Interviewer: A phenylalanine stands out among the valines and charged residues of this site, on a Sigma-70 family RNA polymerase sigma factor from Spirosomataceae. We start from a 90-residue minibinder.

The target sequence is MFEVIKDIEIWESFRNGDEDAYSILYREHVGAMYRYGMSLSSLSEYFVFDCIHDVFTEIWAKRATITTPTNIRSYLLKALKNRMQNQILRRESKFLPIKDGEFDELWEDSVSDEMAFFNNYGFSKEELVNKLIAQLPPRQQEALRLRFVEELEYSEVANVMSINRQSAQNLVVRAVEKLRKTFPSLNL

The starting binder is SFDELLRDLVRLLRENDGDDPETRRRAFDYVAALVKEADGRLNKDEFAERVVDALRRNGFSPEDVEKYRRLFRRFYVAINILRFINGELR

This is the structural model for those sequences.
């Protein structure tokens, strides 16, 4: 509640041309934008930072006309995703998710390899979870990261991914079902 | 209590090399207990700041404080995913 009010106050100052507010807005969100952008493609960090800069350049130019978002974080993450997708299409780079069905058999093989490595080399539970998440189907992985890393509610996950809320929730549920099959023998 | 668990975590990190895998496994268990004790009242960043403040009060270097800030954000996220898998969160 308190942070939401402060975020809106910073946004309104930025809209009125306050360059210090613009700098604060950048500092508060660039970390999450970078983290999310790096999770979306194998392109360089320079590409991701260029896209972040383009987003902030555009919102500064349009500041007087942008409707104040209900969630500033999800607005910026969506803007970054859209910018990255547009730049990838122009550069003829591929940004294609693999269908979920193609991952089901690959998932079982990948899980077996990671559990064997975990047992032999003593990974922490955090390291194992991260490795298993990284092998989920791309859309399930994206939804899970938005929900738990970026701490967005399902409506905001749906907004960033341009899908409906039920679809966002179903992606997370499917990811969890795969992980739960792996973790029946692991207790927290 | 939260404060007792936090003191125990700080002691673990003071007495051991934080890069040691066994120390990291023990730290993860303390963080899991802390996250459960907080019962959803702290988000990722608020949790990290509580631990960071305790580290600062106990004389940890700025470099170690930043290292542990990043590590414990990662632990927080992993723990909540595991709690969700186990049916403890919605």
């Amino acid at each position: 509640m308190f942070e939401v009010i402060k975020d809106i106050e910073i946004w309104e100052s930025f809209r009125n041309g306050d360059e210090d507010a613009y700098s604060i807005l950048y500092r508060e969100h660039v970390g999450a934008m970078y983290r999310y952008g790096m999770s979306l493609s194998s392109l360089s960090e320079y590409f991701v930072f260029d896209c972040i800069h383009d987003v902030f350049t555009e919102i500064w130019a349009k500041r007087a006309t942008i409707t104040t978002p209900t969630n500033i974080r999800s607005y910026l993450l969506k803007a970054l995703k859209n910018r990255m997708q547009n730049q990838i299409l122009r550069r003829e780079s591929k940004f294609l998710p693999i269908k979920d069905g193609e991952f089901d058999e690959l998932w079982e093989d990948s899980v077996s390899d990671e559990m064997a490595f975990f047992n032999n080399y003593g990974f922490s539970k955090e390291e194992l979870v991260n490795k298993l998440i990284a092998q989920l189907p791309p859309r399930q992985q994206e939804a899970l990261r938005l929900r738990f890393v970026e701490e967005l509610e399902y409506s905001e996950v749906a907004n960033v991914m341009s899908i409906n809320r039920q679809s966002a929730q179903n992606l997370v549920v499917r990811a969890v079902e795969k992980l739960r099959k792996t973790f029946p023998s692991l207790n927290l | 209590s939260f404060d007792e668990l936090l003191r125990d975590l700080v002691r673990l990190l003071r007495e051991n090399d934080g890069d040691d895998p066994e120390t990291r496994r023990r730290a993860f268990d303390y963080v899991a207990a802390l996250v459960k004790e907080a019962d959803g009242r702290l988000n990722k960043d608020e949790f990290a700041e509580r631990v960071v403040d305790a580290l600062r009060r106990n004389g940890f270097s700025p470099e170690d404080v930043e290292k542990y800030r990043r590590l414990f954000r990662r632990f927080y996220v992993a723990i909540n995913i595991l709690r969700f898998i186990n049916g403890e969160l919605r």

How should we read the results?

Designer: As predictions: every structure and change in binding is computed, not measured. Each variant is compared with the template, the best design so far.

Interviewer: Take binder mutations R74N and I81R. R74 forms a salt bridge with target E126, and I81 rests against that phenylalanine, F148.

Designer: The pair is strongly disfavored by the calculation, with no reliable pose. It removes a charge pair and puts a charge in a hydrophobic patch; either could be responsible.

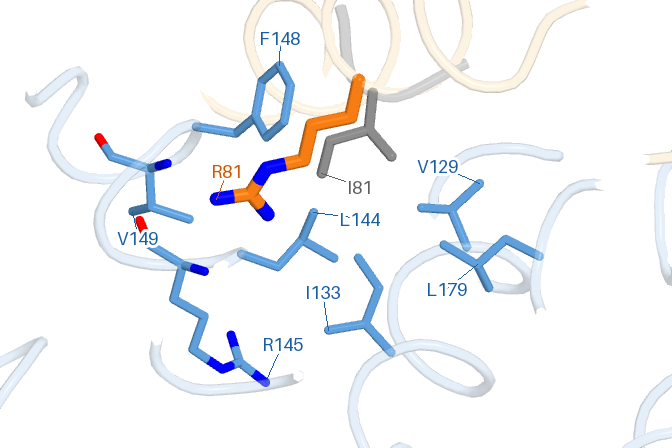
I81R laid onto the template's pose near V129, I133 and F148, with the old side chain gray, the new one orange and target residues blue. Only one of the repeated predictions is pictured each time, with dashes for its possible hydrogen bonds; the discussion ignores those that don't recur across predictions.

Interviewer: What about R74Y with I85V? Besides R74's bridge, this involves I85, which contacts target L179 and R180.

Designer: It ranks lower. The binder shifts, Y74 lies against target E126 and hydrogen-bonds to N130, and V85 adds contact with V176. These gains may not repay the lost salt bridge, though the shorter valine could also contribute.

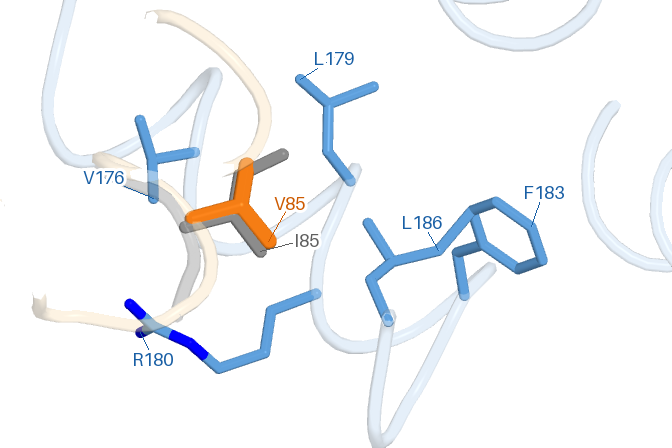
I85V with target V176, L179 and R180.

Interviewer: And K44R with I79L? K44 sits near target R35, its backbone hydrogen-bonded to E151, while I79 only grazes L188.

Designer: The modelled interface deteriorates. L79 makes fuller contact with L188, and R44 keeps both the backbone bond and a positive charge beside R35. That repulsion is not new, so the contacts leave the decline unexplained.

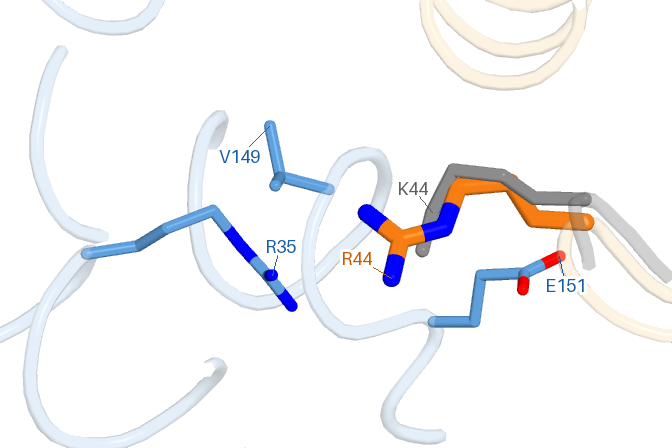
K44R with target R35, V149 and E151.

Interviewer: Suppose that lysine beside R35 changes alone, as K44L.

Designer: That is favored by the calculation and becomes the template. L44 keeps the backbone bond and settles against target V149, while binder Y76 gains a hydrogen bond to E151. Trading repulsion for hydrophobic contact probably helps, although binder R73 now approaches R35.

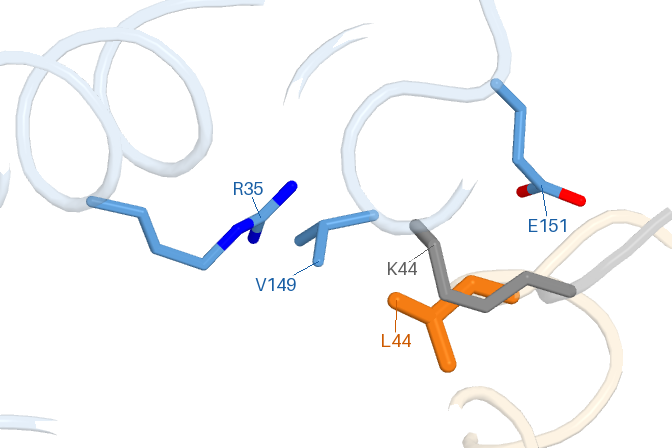
K44L with target R35, V149 and E151.

Interviewer: How about L71F and E88K? Neither original residue touches the target consistently.

Designer: This variant is less likely to bind, by the model. F71 finds no lasting partner, K88 hydrogen-bonds to the backbone of target L188, and binder R24 pairs with E127. Those additions don't account for the decline.

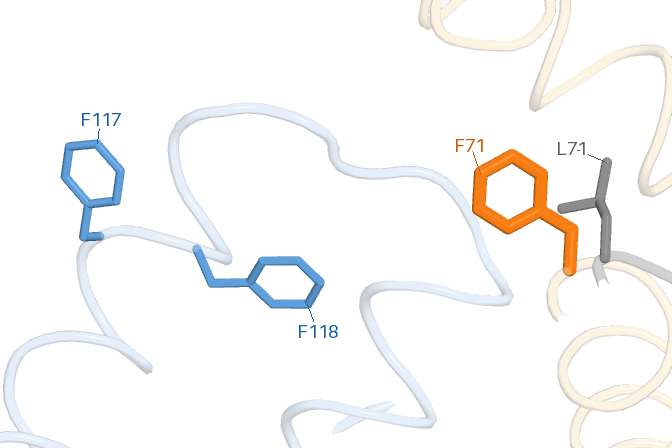
L71F with target F117 and F118.

Interviewer: Consider I79T with I85M. In this template I79 has no stable contact, and I85 lies against target V176, L179 and R180.

Designer: The modelled interface improves, and both mutations are carried forward. T79 just brushes L188. M85 retains the isoleucine's contacts, including a backbone hydrogen bond to R180, and also reaches L186. A longer, flexible nonpolar chain plausibly fills this surface better, but its share cannot be separated from the threonine's.

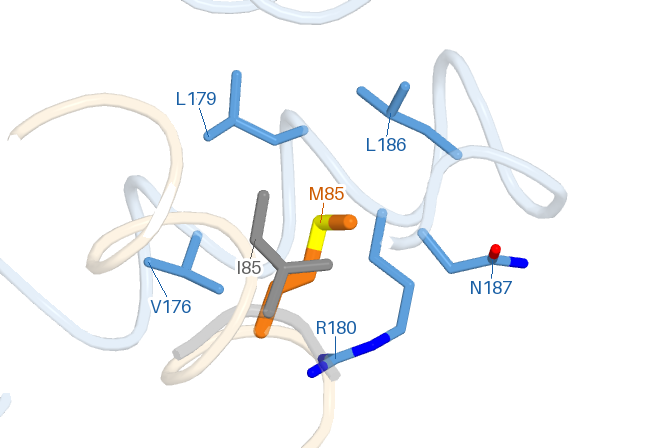
I85M with target V176, L179, R180 and L186.

Interviewer: Binder N80 rests on target F148. What does N80R do?

Designer: It is predicted to be severely damaging. R80 forms a salt bridge with E151 but leaves F148, and binder F28 loses its contacts with K125, E126 and L188. The long arginine may disturb how the binder sits, at a cost the bridge cannot cover.

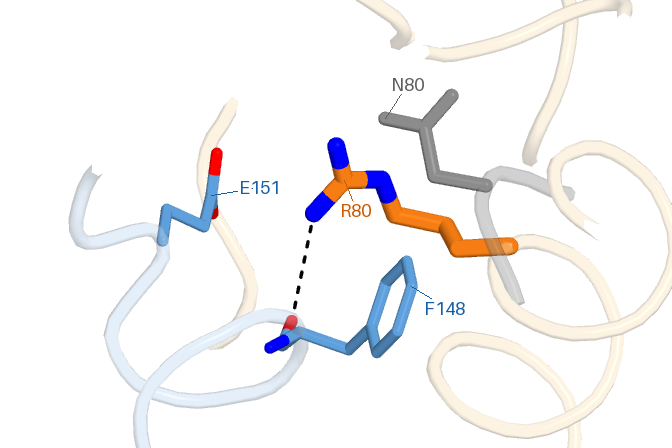
N80R with target F148 and E151.

Interviewer: And D3E, in the binder's first helix, where the aspartate has no regular contact?

Designer: It is predicted to be tolerated, ranking about level, and the template stays. The glutamate keeps the charge and likewise makes no contact, so little change is expected.

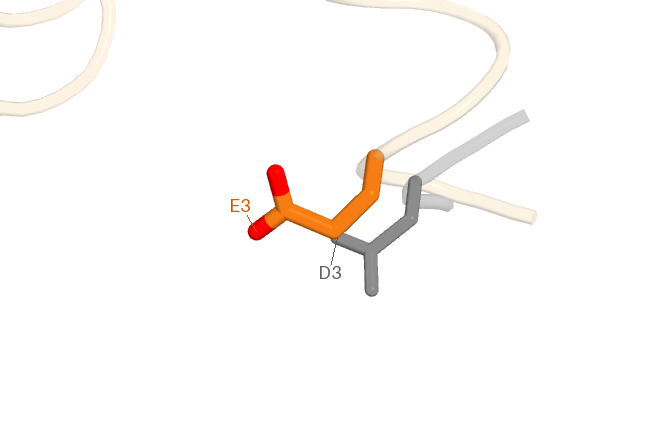
Binder D3E, with no target residue close enough to draw.

Interviewer: What of D29K with D45Y? D29 has no consistent partner, and D45 only skims target R35.

Designer: The calculation disfavors them. Y45 lies against R35 and hydrogen-bonds to it, while K29 stays unengaged. Losing a negative charge near that arginine might matter, but the contacts give no clear answer.

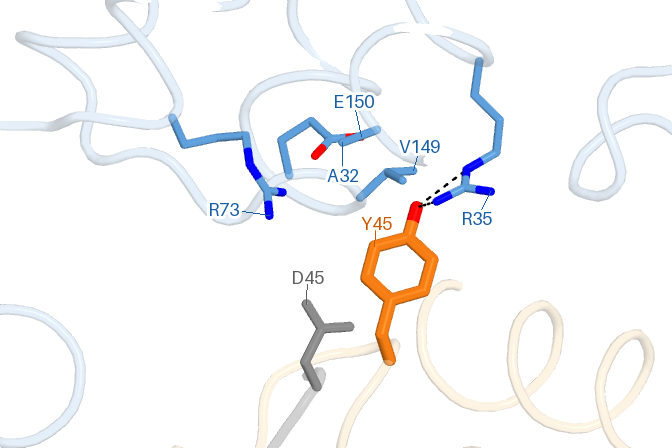
D45Y with target A32, R35 and V149.

Interviewer: Take I81N and L82M, in the binder's fourth helix. I81 touches target V129 and F148; L82 touches V129, L186 and L188.

Designer: The variant ranks far lower, and no dependable pose emerges. Methionine remains hydrophobic, so I suspect the polar asparagine, echoing the variant with I81R. Neither mutation at 81 appears alone, however.

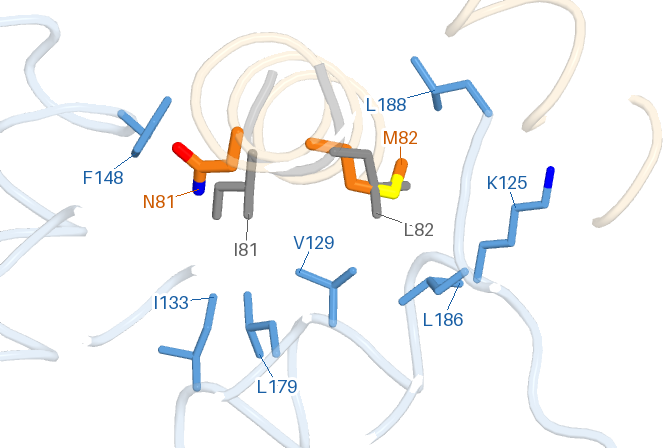
I81N and L82M laid onto the template's pose near target V129, F148, L186 and L188.

Interviewer: How do D29L and M85R fare? D29 is unengaged, while M85 spans target V176, L179, R180 and L186.

Designer: The model finds binding much less likely and cannot place the binder with confidence. Arginine would bring a positive charge among nonpolar side chains and beside R180. That seems the likelier cause, though D29L may contribute.

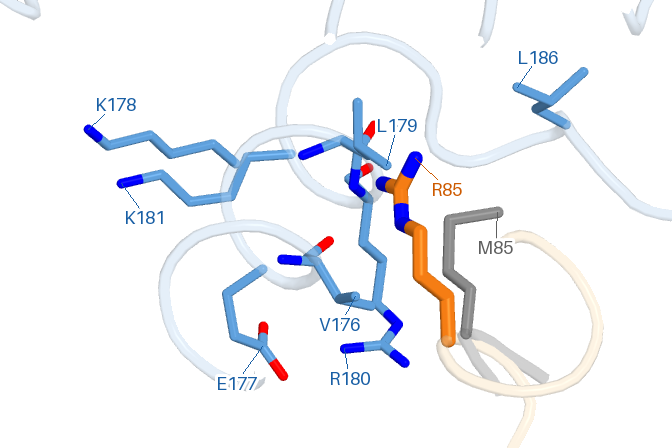
M85R laid onto the template's pose near target V176, L179, R180 and L186.

Interviewer: In the binder's second helix, F28 contacts target K125, E126 and L188. What happens with F28E?

Designer: The calculation is roughly indifferent, so F28 stays. E28 gives up L188 but still touches K125 and E126 and hydrogen-bonds to their backbone. Polar bonds apparently can stand in for the ring here.

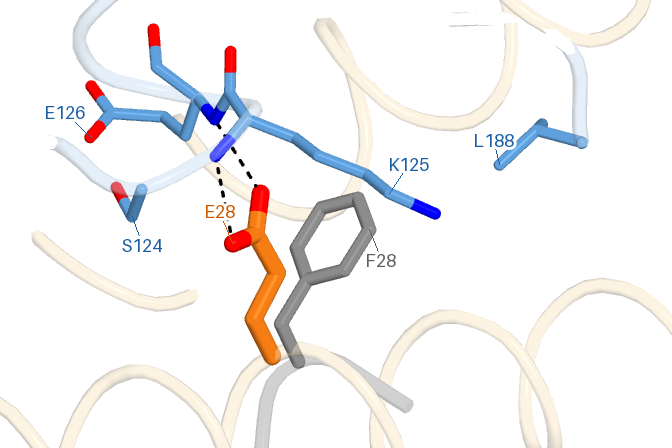
F28E with target K125, E126 and L188.

Interviewer: And E46R with A54G, in the third helix? Binder E46 lies near target E3, while A54 makes no lasting contact.

Designer: The pair is predicted to be advantageous, and both join the template. R46 forms a salt bridge with E3, and G54 remains out of contact. Turning repulsion into attraction is the natural explanation, though an indirect effect of glycine is possible.

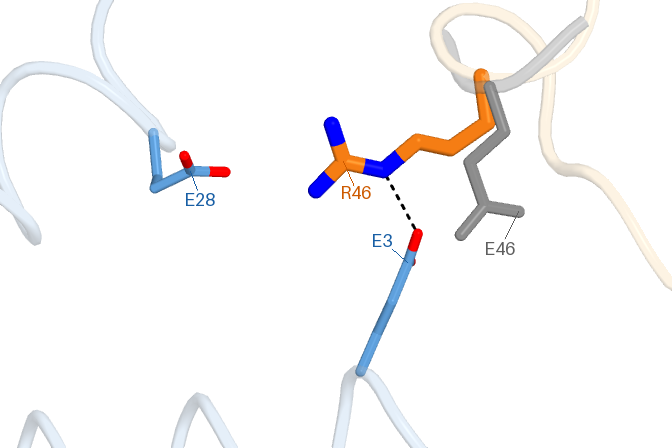
E46R with target E3 and E28.

Interviewer: Binder F75 leans on target E126. What about F75L?

Designer: It ranks lower. Leucine still touches E126, so the partner is unchanged. Perhaps the broader ring covers the glutamate's carbon chain better, or supports the binder's own fold.

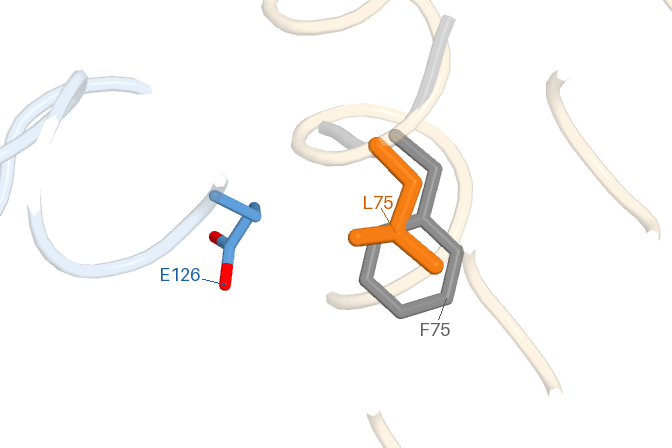
F75L with target E126.

Interviewer: Consider R24K with L82R. R24 forms salt bridges with target E126 and E127, and L82 nestles among V129, L186 and L188.

Designer: The modelled interface deteriorates sharply. The binder moves, K24 bridges only to E127, and R82 retains only L188. Binder L44 also leaves V149. A charge in the leucine's hydrophobic niche probably forces the movement, although the lost bridge could add to the cost.

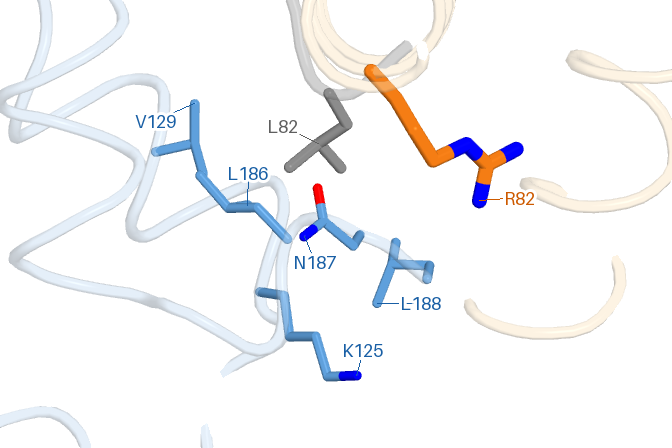
L82R with target V129, L186 and L188.

Interviewer: What about R25E with F84A? R25 hydrogen-bonds to the backbone of target G122, and F84 contacts F148, V172 and V176.

Designer: The ranking is about unchanged, and the template stays. E25 loses contact, while A84 keeps F148 and gains a backbone hydrogen bond to R180. Binder N80 bonds to F148's backbone and I81 reaches I133, but L44 loses V149 and E151. This rearrangement may offset the missing ring.

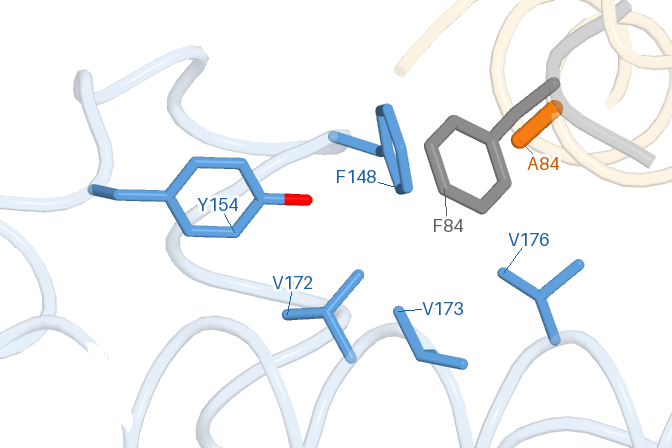
F84A with target F148, V172 and V176.

Interviewer: Which design comes out best overall?

Designer: The one carrying K44L, E46R, A54G, I79T and I85M. It ranks far higher than the start, with a confidently predicted interface.

Its sequence is SFDELLRDLVRLLRENDGDDPETRRRAFDYVAALVKEADGRLNLDRFAERVVDGLRRNGFSPEDVEKYRRLFRRFYVATNILRFMNGELR

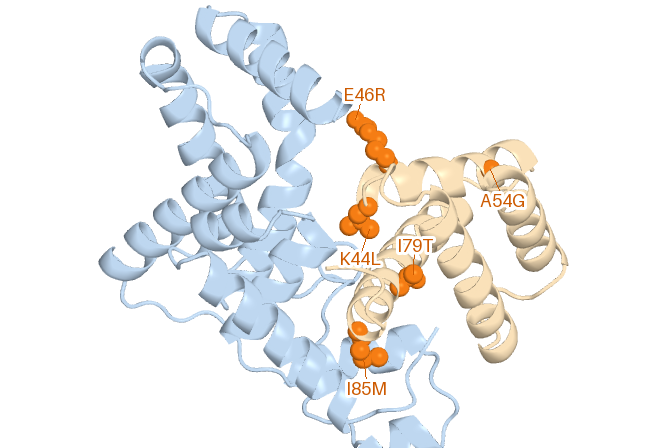
The final complex, with the target pale blue, the binder pale orange and side chains that differ from the start as orange spheres.

Interviewer: So what does this target want from a binder?

Designer: The predictions favor a fourth helix presenting nonpolar side chains: I81 against target V129 and F148, L82 against V129, L186 and L188, and M85 against V176, L179 and L186. Beside these they favor a compact N80 at F148, an aromatic F75 at E126, and leucine at 44 against V149.

Around that core, they favor complementary charges: binder R24 with E126 and E127, R74 with E126, D45 with R35, and R46 with E3. Much of this rests on paired mutations, so individual credit is uncertain. The rings at binder 28 and 84 look more replaceable.

The predictions argue against charged or polar side chains at 81, arginine at 80, 82 or 85, and like charges facing each other. An added hydrogen bond or salt bridge does not guarantee better predicted binding, especially when existing hydrophobic contacts are lost.